The target is a bacterial DUF5615 domain-containing protein.

Target sequence: MRFIIDAQLPPALARFLASLGEEAIHVLDAGLLEADDGEIWSFALDNGWVIITKDDDFQFRASVSKLYPRIVWVRVGNCSKQKLLEIFKKHWDAIKQELEAGAFLVEVI

Starting binder: NNEDGYEYEQHLAVIEEDPKKIDAAIERGLAFGLRRERALGVELLSFEATVVILLDEDGDIMYVIILTLTFFERDDDLNQ

Backbone model:
């Protein structure tokens, strides 16, 4: 699976997932930092990428679209970069398992 | 034969450590399904929630809430 990480999440999350062997890129490194949510959505859908985002717009788009990319929706609120990485270290196996089982939307609260 | 259509499932997952948030997660999943019903003209046939309790490596409890939604969509709305 390939992951694109939205601008409101730190680039360090992409590097952390890469350290676990995942293919992950932050929008900063993809040249998409100024892309709106629709452009990120279209990129992910067209290329089969999973979106990792804090924004509720992608969840809403998925609720009203016939075709949608898989989405990991991070709802942990405002937290430090270090705490965010700890949450992903703790929960990554479960997130990945649900995506592989066919979940199109995985919320991390 | 305007009642022709097909059923399909959608799978949402919620990963959460606070059991008090399970009901809110279920409500959000139902709202998601009802929003699809209105926006796409599909019928929400069923909404099922399964709560899986996991222990992490430190023995901390994690909840995985699996939401399965079944929709019915009429063929004439899909014109392919």
């Amino acid at each position: 699976m390939r992951f694109i990480i939205d601008a409101q999440l730190p680039p360090a999350l992409a590097r952390f997932l890469a350290s676990l062997g995942e293919e992950a890129i932050h929008v900063l490194d993809a040249g998409l930092l100024e892309a709106d949510d629709g452009e990120i959505w279209s990129f992910a859908l067209d290329n089969g990428w999973v979106i990792i985002t804090k924004d509720d717009d992608f969840q809403f788009r998925a609720s009203v679209s016939k075709l949608y990319p898989r989405i990991v929706w991070v709802r942990v609120g405002n937290c430090s970069k270090q705490k965010l990485l700890e949450i992903f270290k703790k929960h990554w196996d479960a997130i990945k398992q649900e995506l592989e089982a066919g979940a199109f939307l995985v919320e991390v609260i | 034969n305007n009642e022709d259509g097909y059923e399909y499932e959608q799978h949402l997952a919620v990963i959460e450590e606070d059991p008090k948030k399970i009901d809110a997660a279920i409500e959000r999943g139902l709202a998601f399904g009802l929003r699809r019903e209105r926006a796409l003209g599909v019928e929400l046939l069923s909404f099922e929630a399964t709560v899986v309790i996991l222990l992490d490596e430190d023995g901390d409890i994690m909840y995985v809430i699996i939401l399965t939604l079944t929709f019915f969509e009429r063929d004439d709305d899909l014109n392919q």

Every structure and effect on binding described here comes from computation, not from experiment.

## Mutant 1: I15V/R35I

Binder Ile15, in the first strand, lies against target His91, Ala94, Ile95 and Val106 and pairs its backbone with Glu107 and Ile109. Binder Arg35, in the helix, touches target Phe60 and hydrogen-bonds to Ser63. Together the swaps are predicted to impair binding severely, and the starting design remains the baseline. No reliable bound arrangement emerges. A smaller nonpolar contact or a lost hydrogen bond could be responsible, but the two cannot be separated.

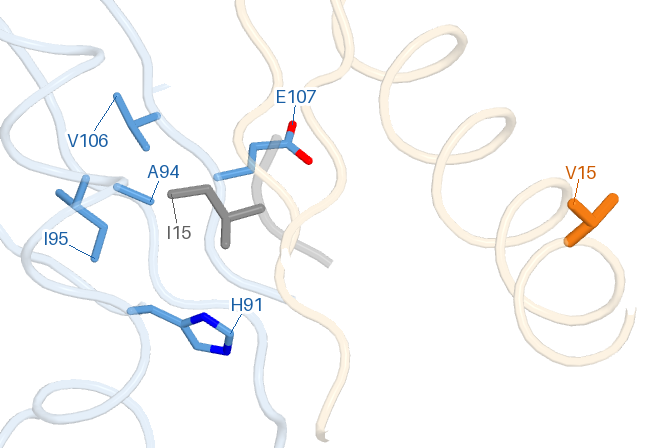
I15V is overlaid on the baseline pose near target His91, Ala94, Ile95 and Val106, with the old side chain gray, the new one orange and target residues blue. Only one of the repeated predictions is pictured each time, with dashes for its possible hydrogen bonds; the text goes by what most predictions agree on, which may be fewer bonds.

## Mutant 2: L12F/F32E

Binder Leu12, in the first strand, touches target Phe104 and Leu105. From the binder helix, Phe32 reaches both, along with target Gln59, Ala62 and Ser63. This mutant is predicted to diminish binding and is set aside. Phe12 keeps leucine's partners, but Glu32 touches only Ser63, and binder Gln10, His11 and Arg35 also lose some contact. Putting a carboxylate where a ring covered a largely nonpolar patch is a likely cost, though Phe12 may contribute.

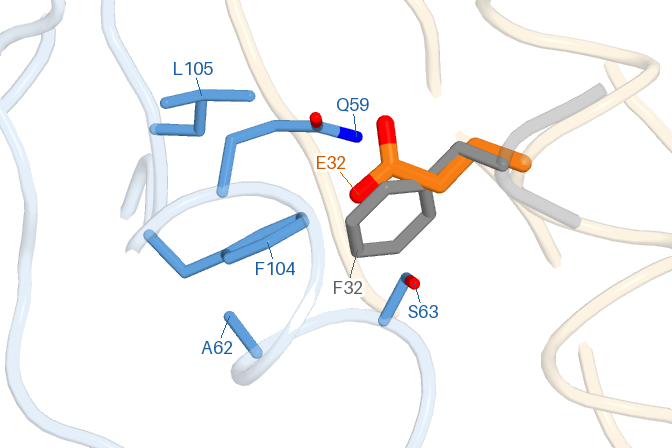
F32E is shown with target Gln59, Ala62, Ser63, Phe104 and Leu105.

## Mutant 3: F32I

Binder Phe32, which bridges the target's Ala62 helix and Phe104 strand, now changes alone. The swap is predicted to impair binding sharply and is dropped. The binder cannot be placed with confidence, so contacts offer no explanation. Hydrophobicity alone seems insufficient here: isoleucine lacks the ring's reach, and its branch next to the backbone may fit this helical site even less well than glutamate does.

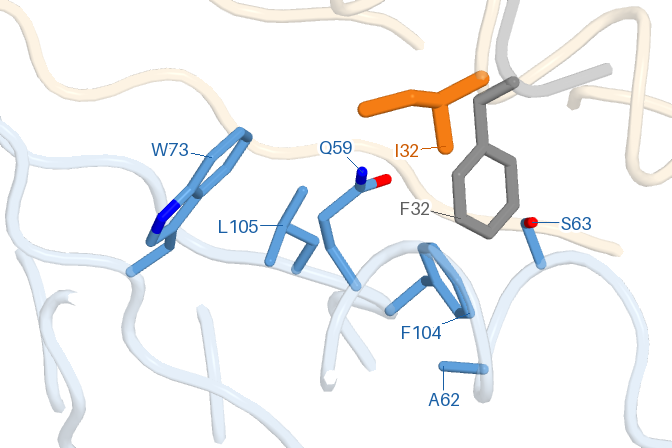
F32I appears among target Gln59, Ala62, Ser63, Trp73, Phe104 and Leu105.

## Mutant 4: A13F

Binder Ala13 forms backbone hydrogen bonds with target Leu105 and Glu107 and rests against Glu98 and Val106. Phenylalanine here is predicted to diminish binding, so alanine stays. The ring adds contact with target Ala94 and the backbone pairing holds, while binder His11 loses target Glu98, Ala101 and Gly102. A bulky group probably crowds the space beside the paired strands, outweighing the added contact.

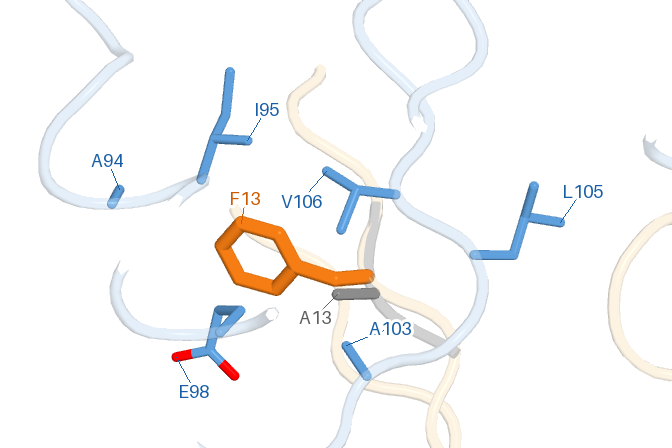
A13F is drawn with target Ala94, Ile95, Glu98, Leu105 and Val106.

## Mutant 5: A13E

The same binder alanine, next to target Glu98 and Val106, becomes glutamate. This is predicted to impair binding greatly, and the baseline stands. No dependable complex is modelled. Glutamate plausibly combines excess size with repulsion from Glu98, which would explain why it fares worse than phenylalanine.

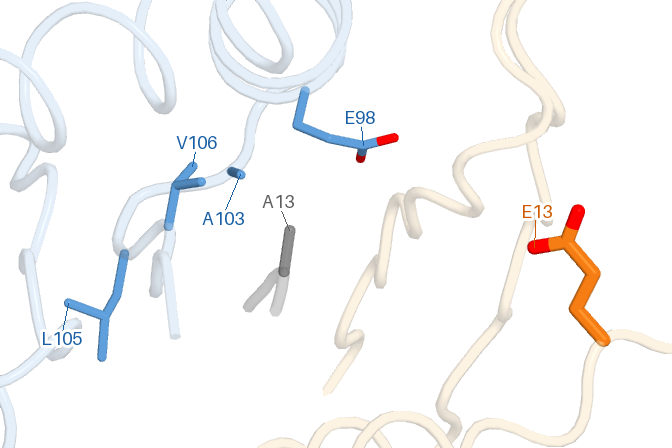
A13E is overlaid on the baseline pose beside target Glu98, Ala103, Leu105 and Val106.

## Mutant 6: I53E/E57A

Neither Ile53, in the binder's second strand, nor Glu57, in the following loop, has lasting contact with the target. The pair is predicted to improve binding, and both swaps enter the baseline. Glu53 still makes no consistent contact, but Ala57 and its neighbor Asp58 now lie against target Lys90. Removing a charge from this acidic loop may let it settle closer, although neither swap is tested alone. Binder His11 loses the same contacts as in mutant 4, suggesting that they are dispensable.

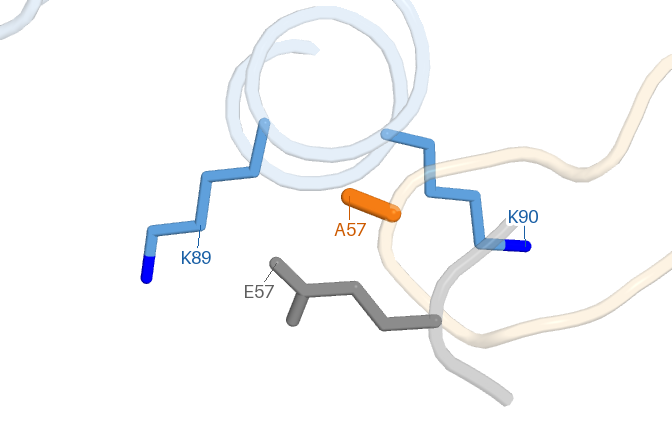
E57A is shown near target Lys89 and Lys90, with the previous binder overlaid on the new pose.

## Mutant 7: I15W/I66K

In this baseline, binder Ile15 touches target His91, Ala94 and Val106, while binder Ile66, in the third strand, only grazes target Glu98. The swaps are predicted to diminish binding substantially, and neither is kept. Trp15 preserves the backbone pairing and touches Ala94 and Ile95, but loses His91 and Val106. Lys66 forms a salt bridge with Glu98, which loses its contact with binder Val64. Tryptophan may be too large for its site, and the new salt bridge does not rescue the combination.

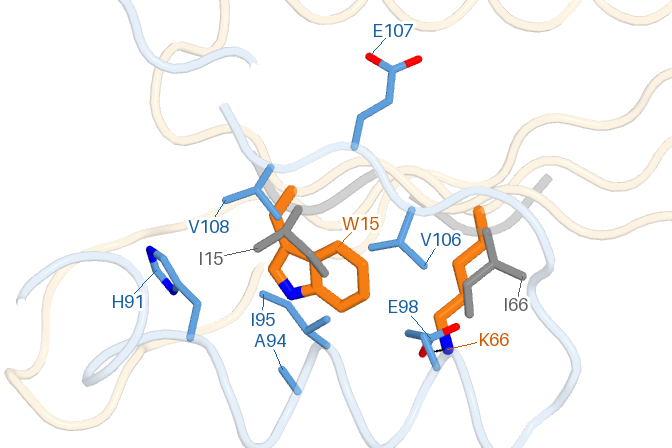
I15W and I66K are shown with target His91, Ala94, Ile95, Glu98 and Val106.

## Mutant 8: H11N

Binder His11 now engages the target only through backbone pairing with Phe104. Asparagine is predicted to leave binding about the same, and the baseline keeps histidine. Asn11 pairs in the same way, as expected for an interaction that does not use the side chain.

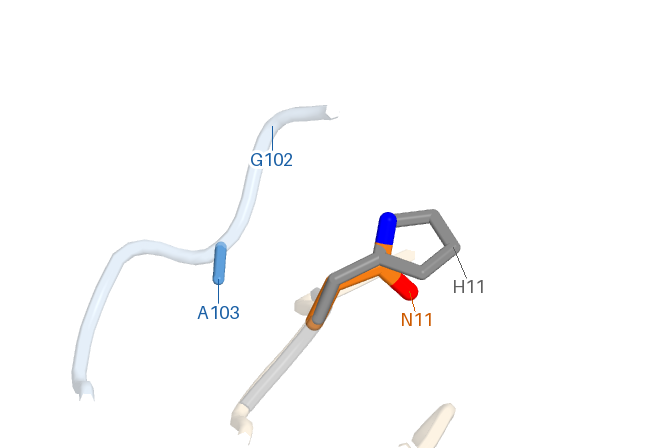
H11N is drawn beside target Gly102 and Ala103.

## Mutant 9: Q10M

Binder Gln10, in the first strand, leans on target Tyr68 and hydrogen-bonds to it. Methionine is predicted to boost binding and is carried forward. Met10 gives up the hydrogen bond but touches both Tyr68 and target Phe104. Binder Leu12 and Phe32 also gain contact with Phe104, though Phe32 loses target Leu105. A flexible nonpolar chain probably suits these aromatic rings better than an amide, which must shed water to pack there.

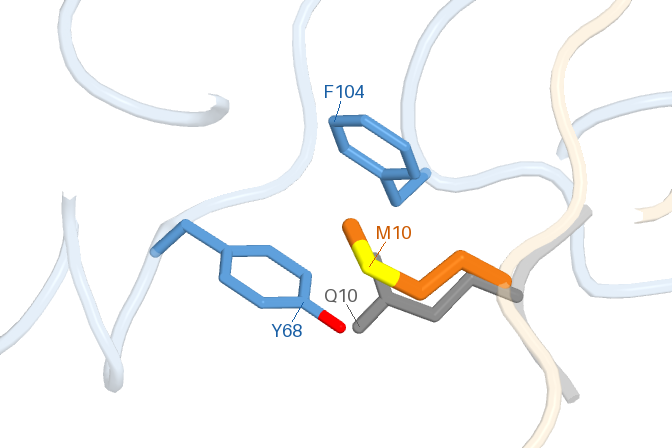
Q10M is shown with target Tyr68 and Phe104.

## Mutant 10: L40K/D76P

Leu40, in the binder helix, lies along target Val64, Ser65 and Lys66, while binder loop residue Asp76 has no stable target partner. Predicted binding hardly changes, and neither swap is adopted. Lys40 retains Val64 and Ser65 but not Lys66, whose salt bridge to binder Glu73 also disappears. Pro76 stays off the interface. The contacts with Lys66 seem to contribute little.

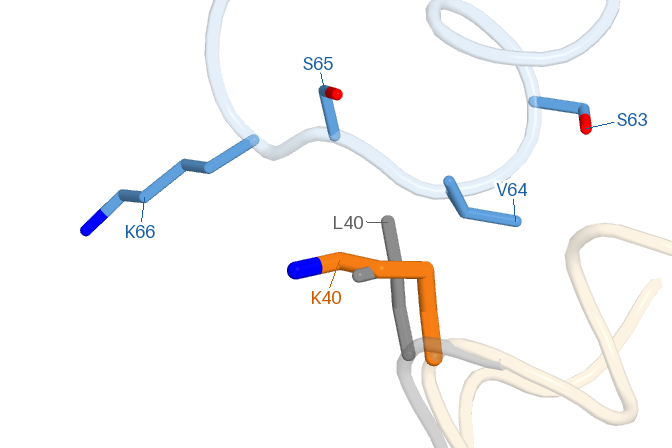
L40K appears alongside target Ser63, Val64, Ser65 and Lys66.

## Mutant 11: R36Q

From the binder helix, Arg36 hydrogen-bonds to the backbone of target Ala62 and Ser65 and rests on Ser63. The swap is predicted to impair binding, so arginine stays. Gln36 keeps these partners and adds hydrogen bonding to the Ser63 backbone. Elsewhere, binder Glu17 loses its salt bridge to target Lys90, and binder Arg35 its hydrogen bond to target Gln59. Arginine's length and positive charge may suit the carbonyls at the end of the target helix better than a neutral amide does.

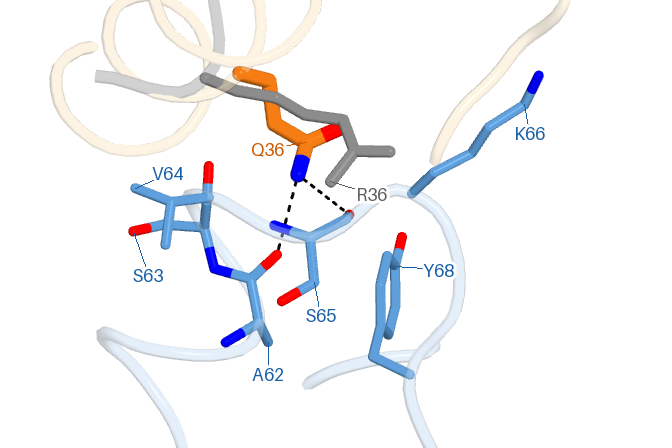
R36Q is drawn with target Ala62, Ser63, Val64, Ser65, Lys66 and Tyr68.

## Mutant 12: L12M

Binder Leu12 sits against target Phe104 and Leu105. Changing it to methionine is predicted to improve binding, and this mutant becomes the baseline. Met12 has the same partners. Binder Glu17 replaces Glu16 against target Ile109, and binder His11 loses touch with target Ala103. These shifts do not clearly explain the gain, but an unbranched chain may adapt more closely to the surface.

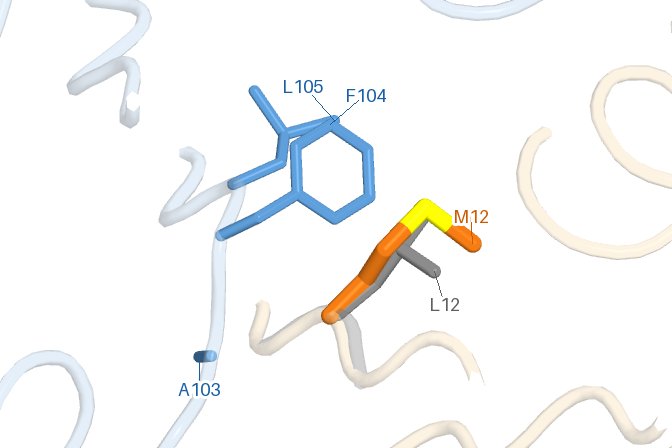
L12M is shown beside target Ala103, Phe104 and Leu105.

## Mutant 13: I15W/R28Q

Binder Ile15 nestles among target His91, Ala94, Ile95 and Val106. Arg28, in the binder helix, forms a salt bridge with target Glu107 while touching the like-charged target Arg75. The combination is predicted to impair binding markedly and is discarded. Trp15 holds its backbone pairing but packs only against Ala94. Gln28 hydrogen-bonds to Arg75, removing the charge conflict but also the salt bridge. Both Trp15 mutants fare poorly, which points to excess bulk, although each carries a second swap.

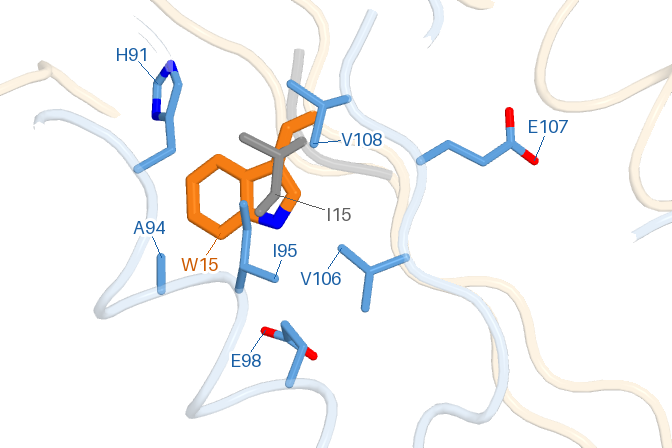
I15W appears among target His91, Ala94, Ile95, Glu98 and Val106.

## Mutant 14: R35Y/R36T

Binder Arg35 hydrogen-bonds to target Gln59 and Ser63 and touches Phe60, while binder Arg36 reaches the backbone of target Ala62 and Ser65. Replacing both is predicted to diminish binding, and the baseline is unchanged. Tyr35 lies against target Phe60 and Val64 without arginine's hydrogen bonds, and Thr36 bonds only to the Ser63 backbone. The loss of long hydrogen-bond donors is a likely cause, with each swap's share unknown.

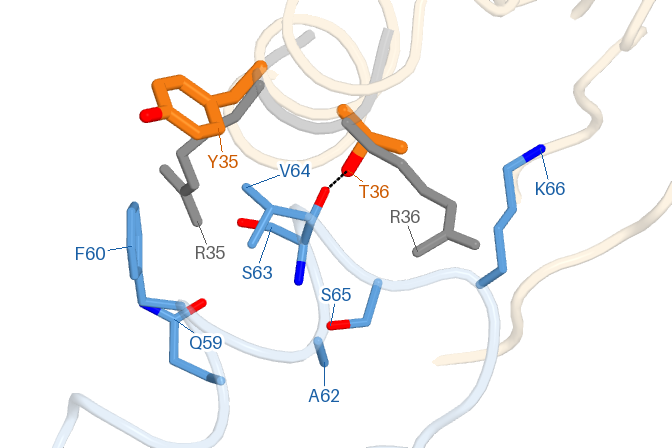
R35Y and R36T are drawn with target Gln59, Phe60, Ala62, Ser63, Val64 and Ser65.

## Mutant 15: R36M

Binder Arg36, which lies across target Ser63 and bonds to the Ala62 and Ser65 backbone, becomes methionine. This swap is predicted to impair binding and is not retained. Met36 still touches Ser63, but its side chain cannot donate hydrogen bonds. Taken with glutamine and threonine, this suggests that the site favors reach, hydrogen bonding and positive charge together.

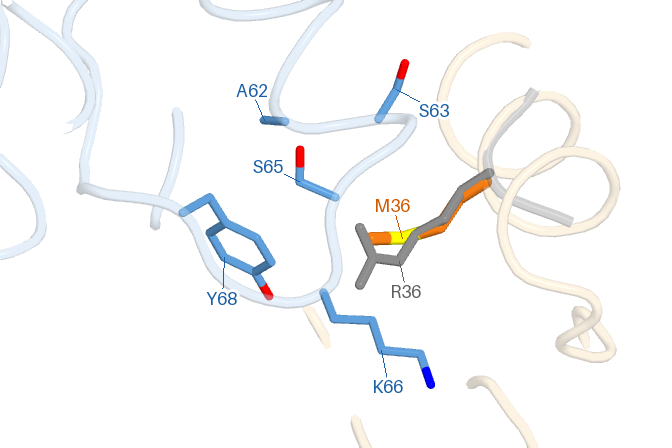
R36M is shown with target Ala62, Ser63, Ser65, Lys66 and Tyr68.

## Mutant 16: D58E

Binder loop residue Asp58 rests against target Lys90. Lengthening it to glutamate has little predicted effect on binding, and aspartate stays. Glu58 keeps the same charge and contact, so the loop apparently has room for the extra methylene.

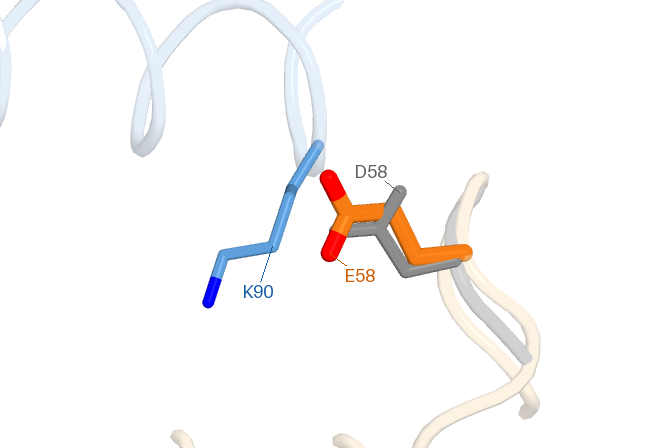
D58E is drawn next to target Lys90.

## Mutant 17: M62A

Met62, in the binder's third strand, touches target His91. Binding is predicted to be much the same with alanine, and the baseline keeps methionine. Ala62 only brushes His91, which suggests that this contact is peripheral.

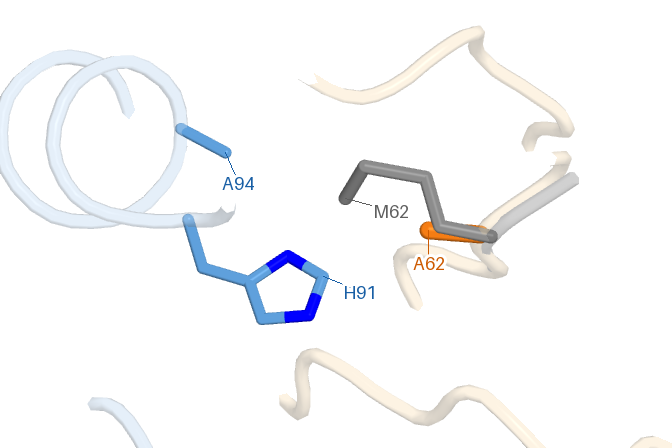
M62A appears with target His91 and Ala94.

## Mutant 18: A57G

Binder Ala57 lies against target Lys90 and shares a backbone hydrogen bond with it. Glycine is predicted to leave binding essentially unchanged, and alanine is retained. Gly57 loses the packing but keeps the hydrogen bond. If position 57 contributes to the gain in mutant 6, removing glutamate probably matters more than alanine's methyl contact.

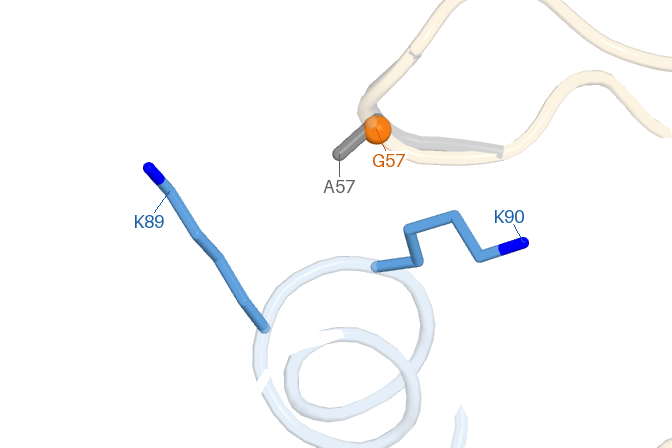
A57G is shown beside target Lys89 and Lys90.

## Overall best design

The best design is mutant 12, which carries Q10M/L12M/I53E/E57A. Together these swaps are predicted to improve binding greatly over the start, and the interface is modelled with confidence.

Final binder: NNEDGYEYEMHMAVIEEDPKKIDAAIERGLAFGLRRERALGVELLSFEATVVELLDADGDIMYVIILTLTFFERDDDLNQ

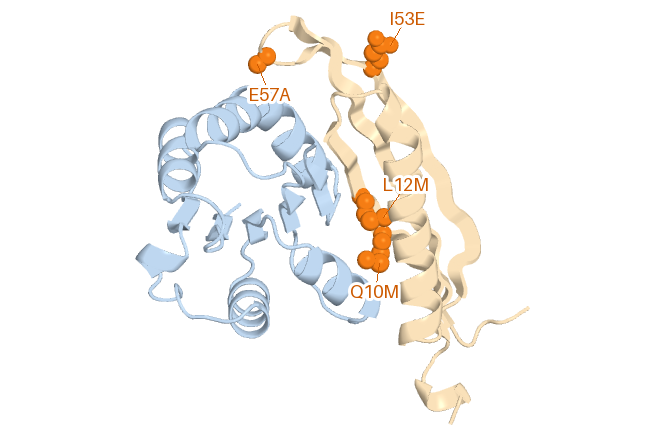
The whole final complex shows the target in pale blue and the binder in pale orange, with side chains that differ from the start as orange spheres.

## What this target wants

The predictions favor a binder strand that pairs with the target from Phe104 to Ile109, using the backbone of binder positions 11, 13 and 15. Along that strand, they prefer methionine at 10 and 12, covering target Tyr68, Phe104 and Leu105. Position 13 does best with a small alanine, and bulk or negative charge there is disfavored. Isoleucine looks best at 15, against target His91, Ala94, Ile95 and Val106, though valine and tryptophan are seen only alongside other swaps.

On the binder helix, the predictions favor Phe32 spanning target Ala62, Ser63 and Phe104, with isoleucine and probably glutamate to be avoided. They prefer Arg36, bonding to the target backbone at Ala62 and Ser65, over the neutral replacements tried. Keeping binder Arg28 and Arg35 is prudent, but that evidence comes only from double swaps.

Near target Lys90, the favored binder loop has a small neutral residue at 57, a benefit not separated from that of I53E. Binder positions 11, 40, 58, 62 and 76 tolerate the swaps tried, with no predicted gain. Across the series, the predictions favor keeping the strand's close fit and the helix's phenylalanine and arginines over trading them for new contacts.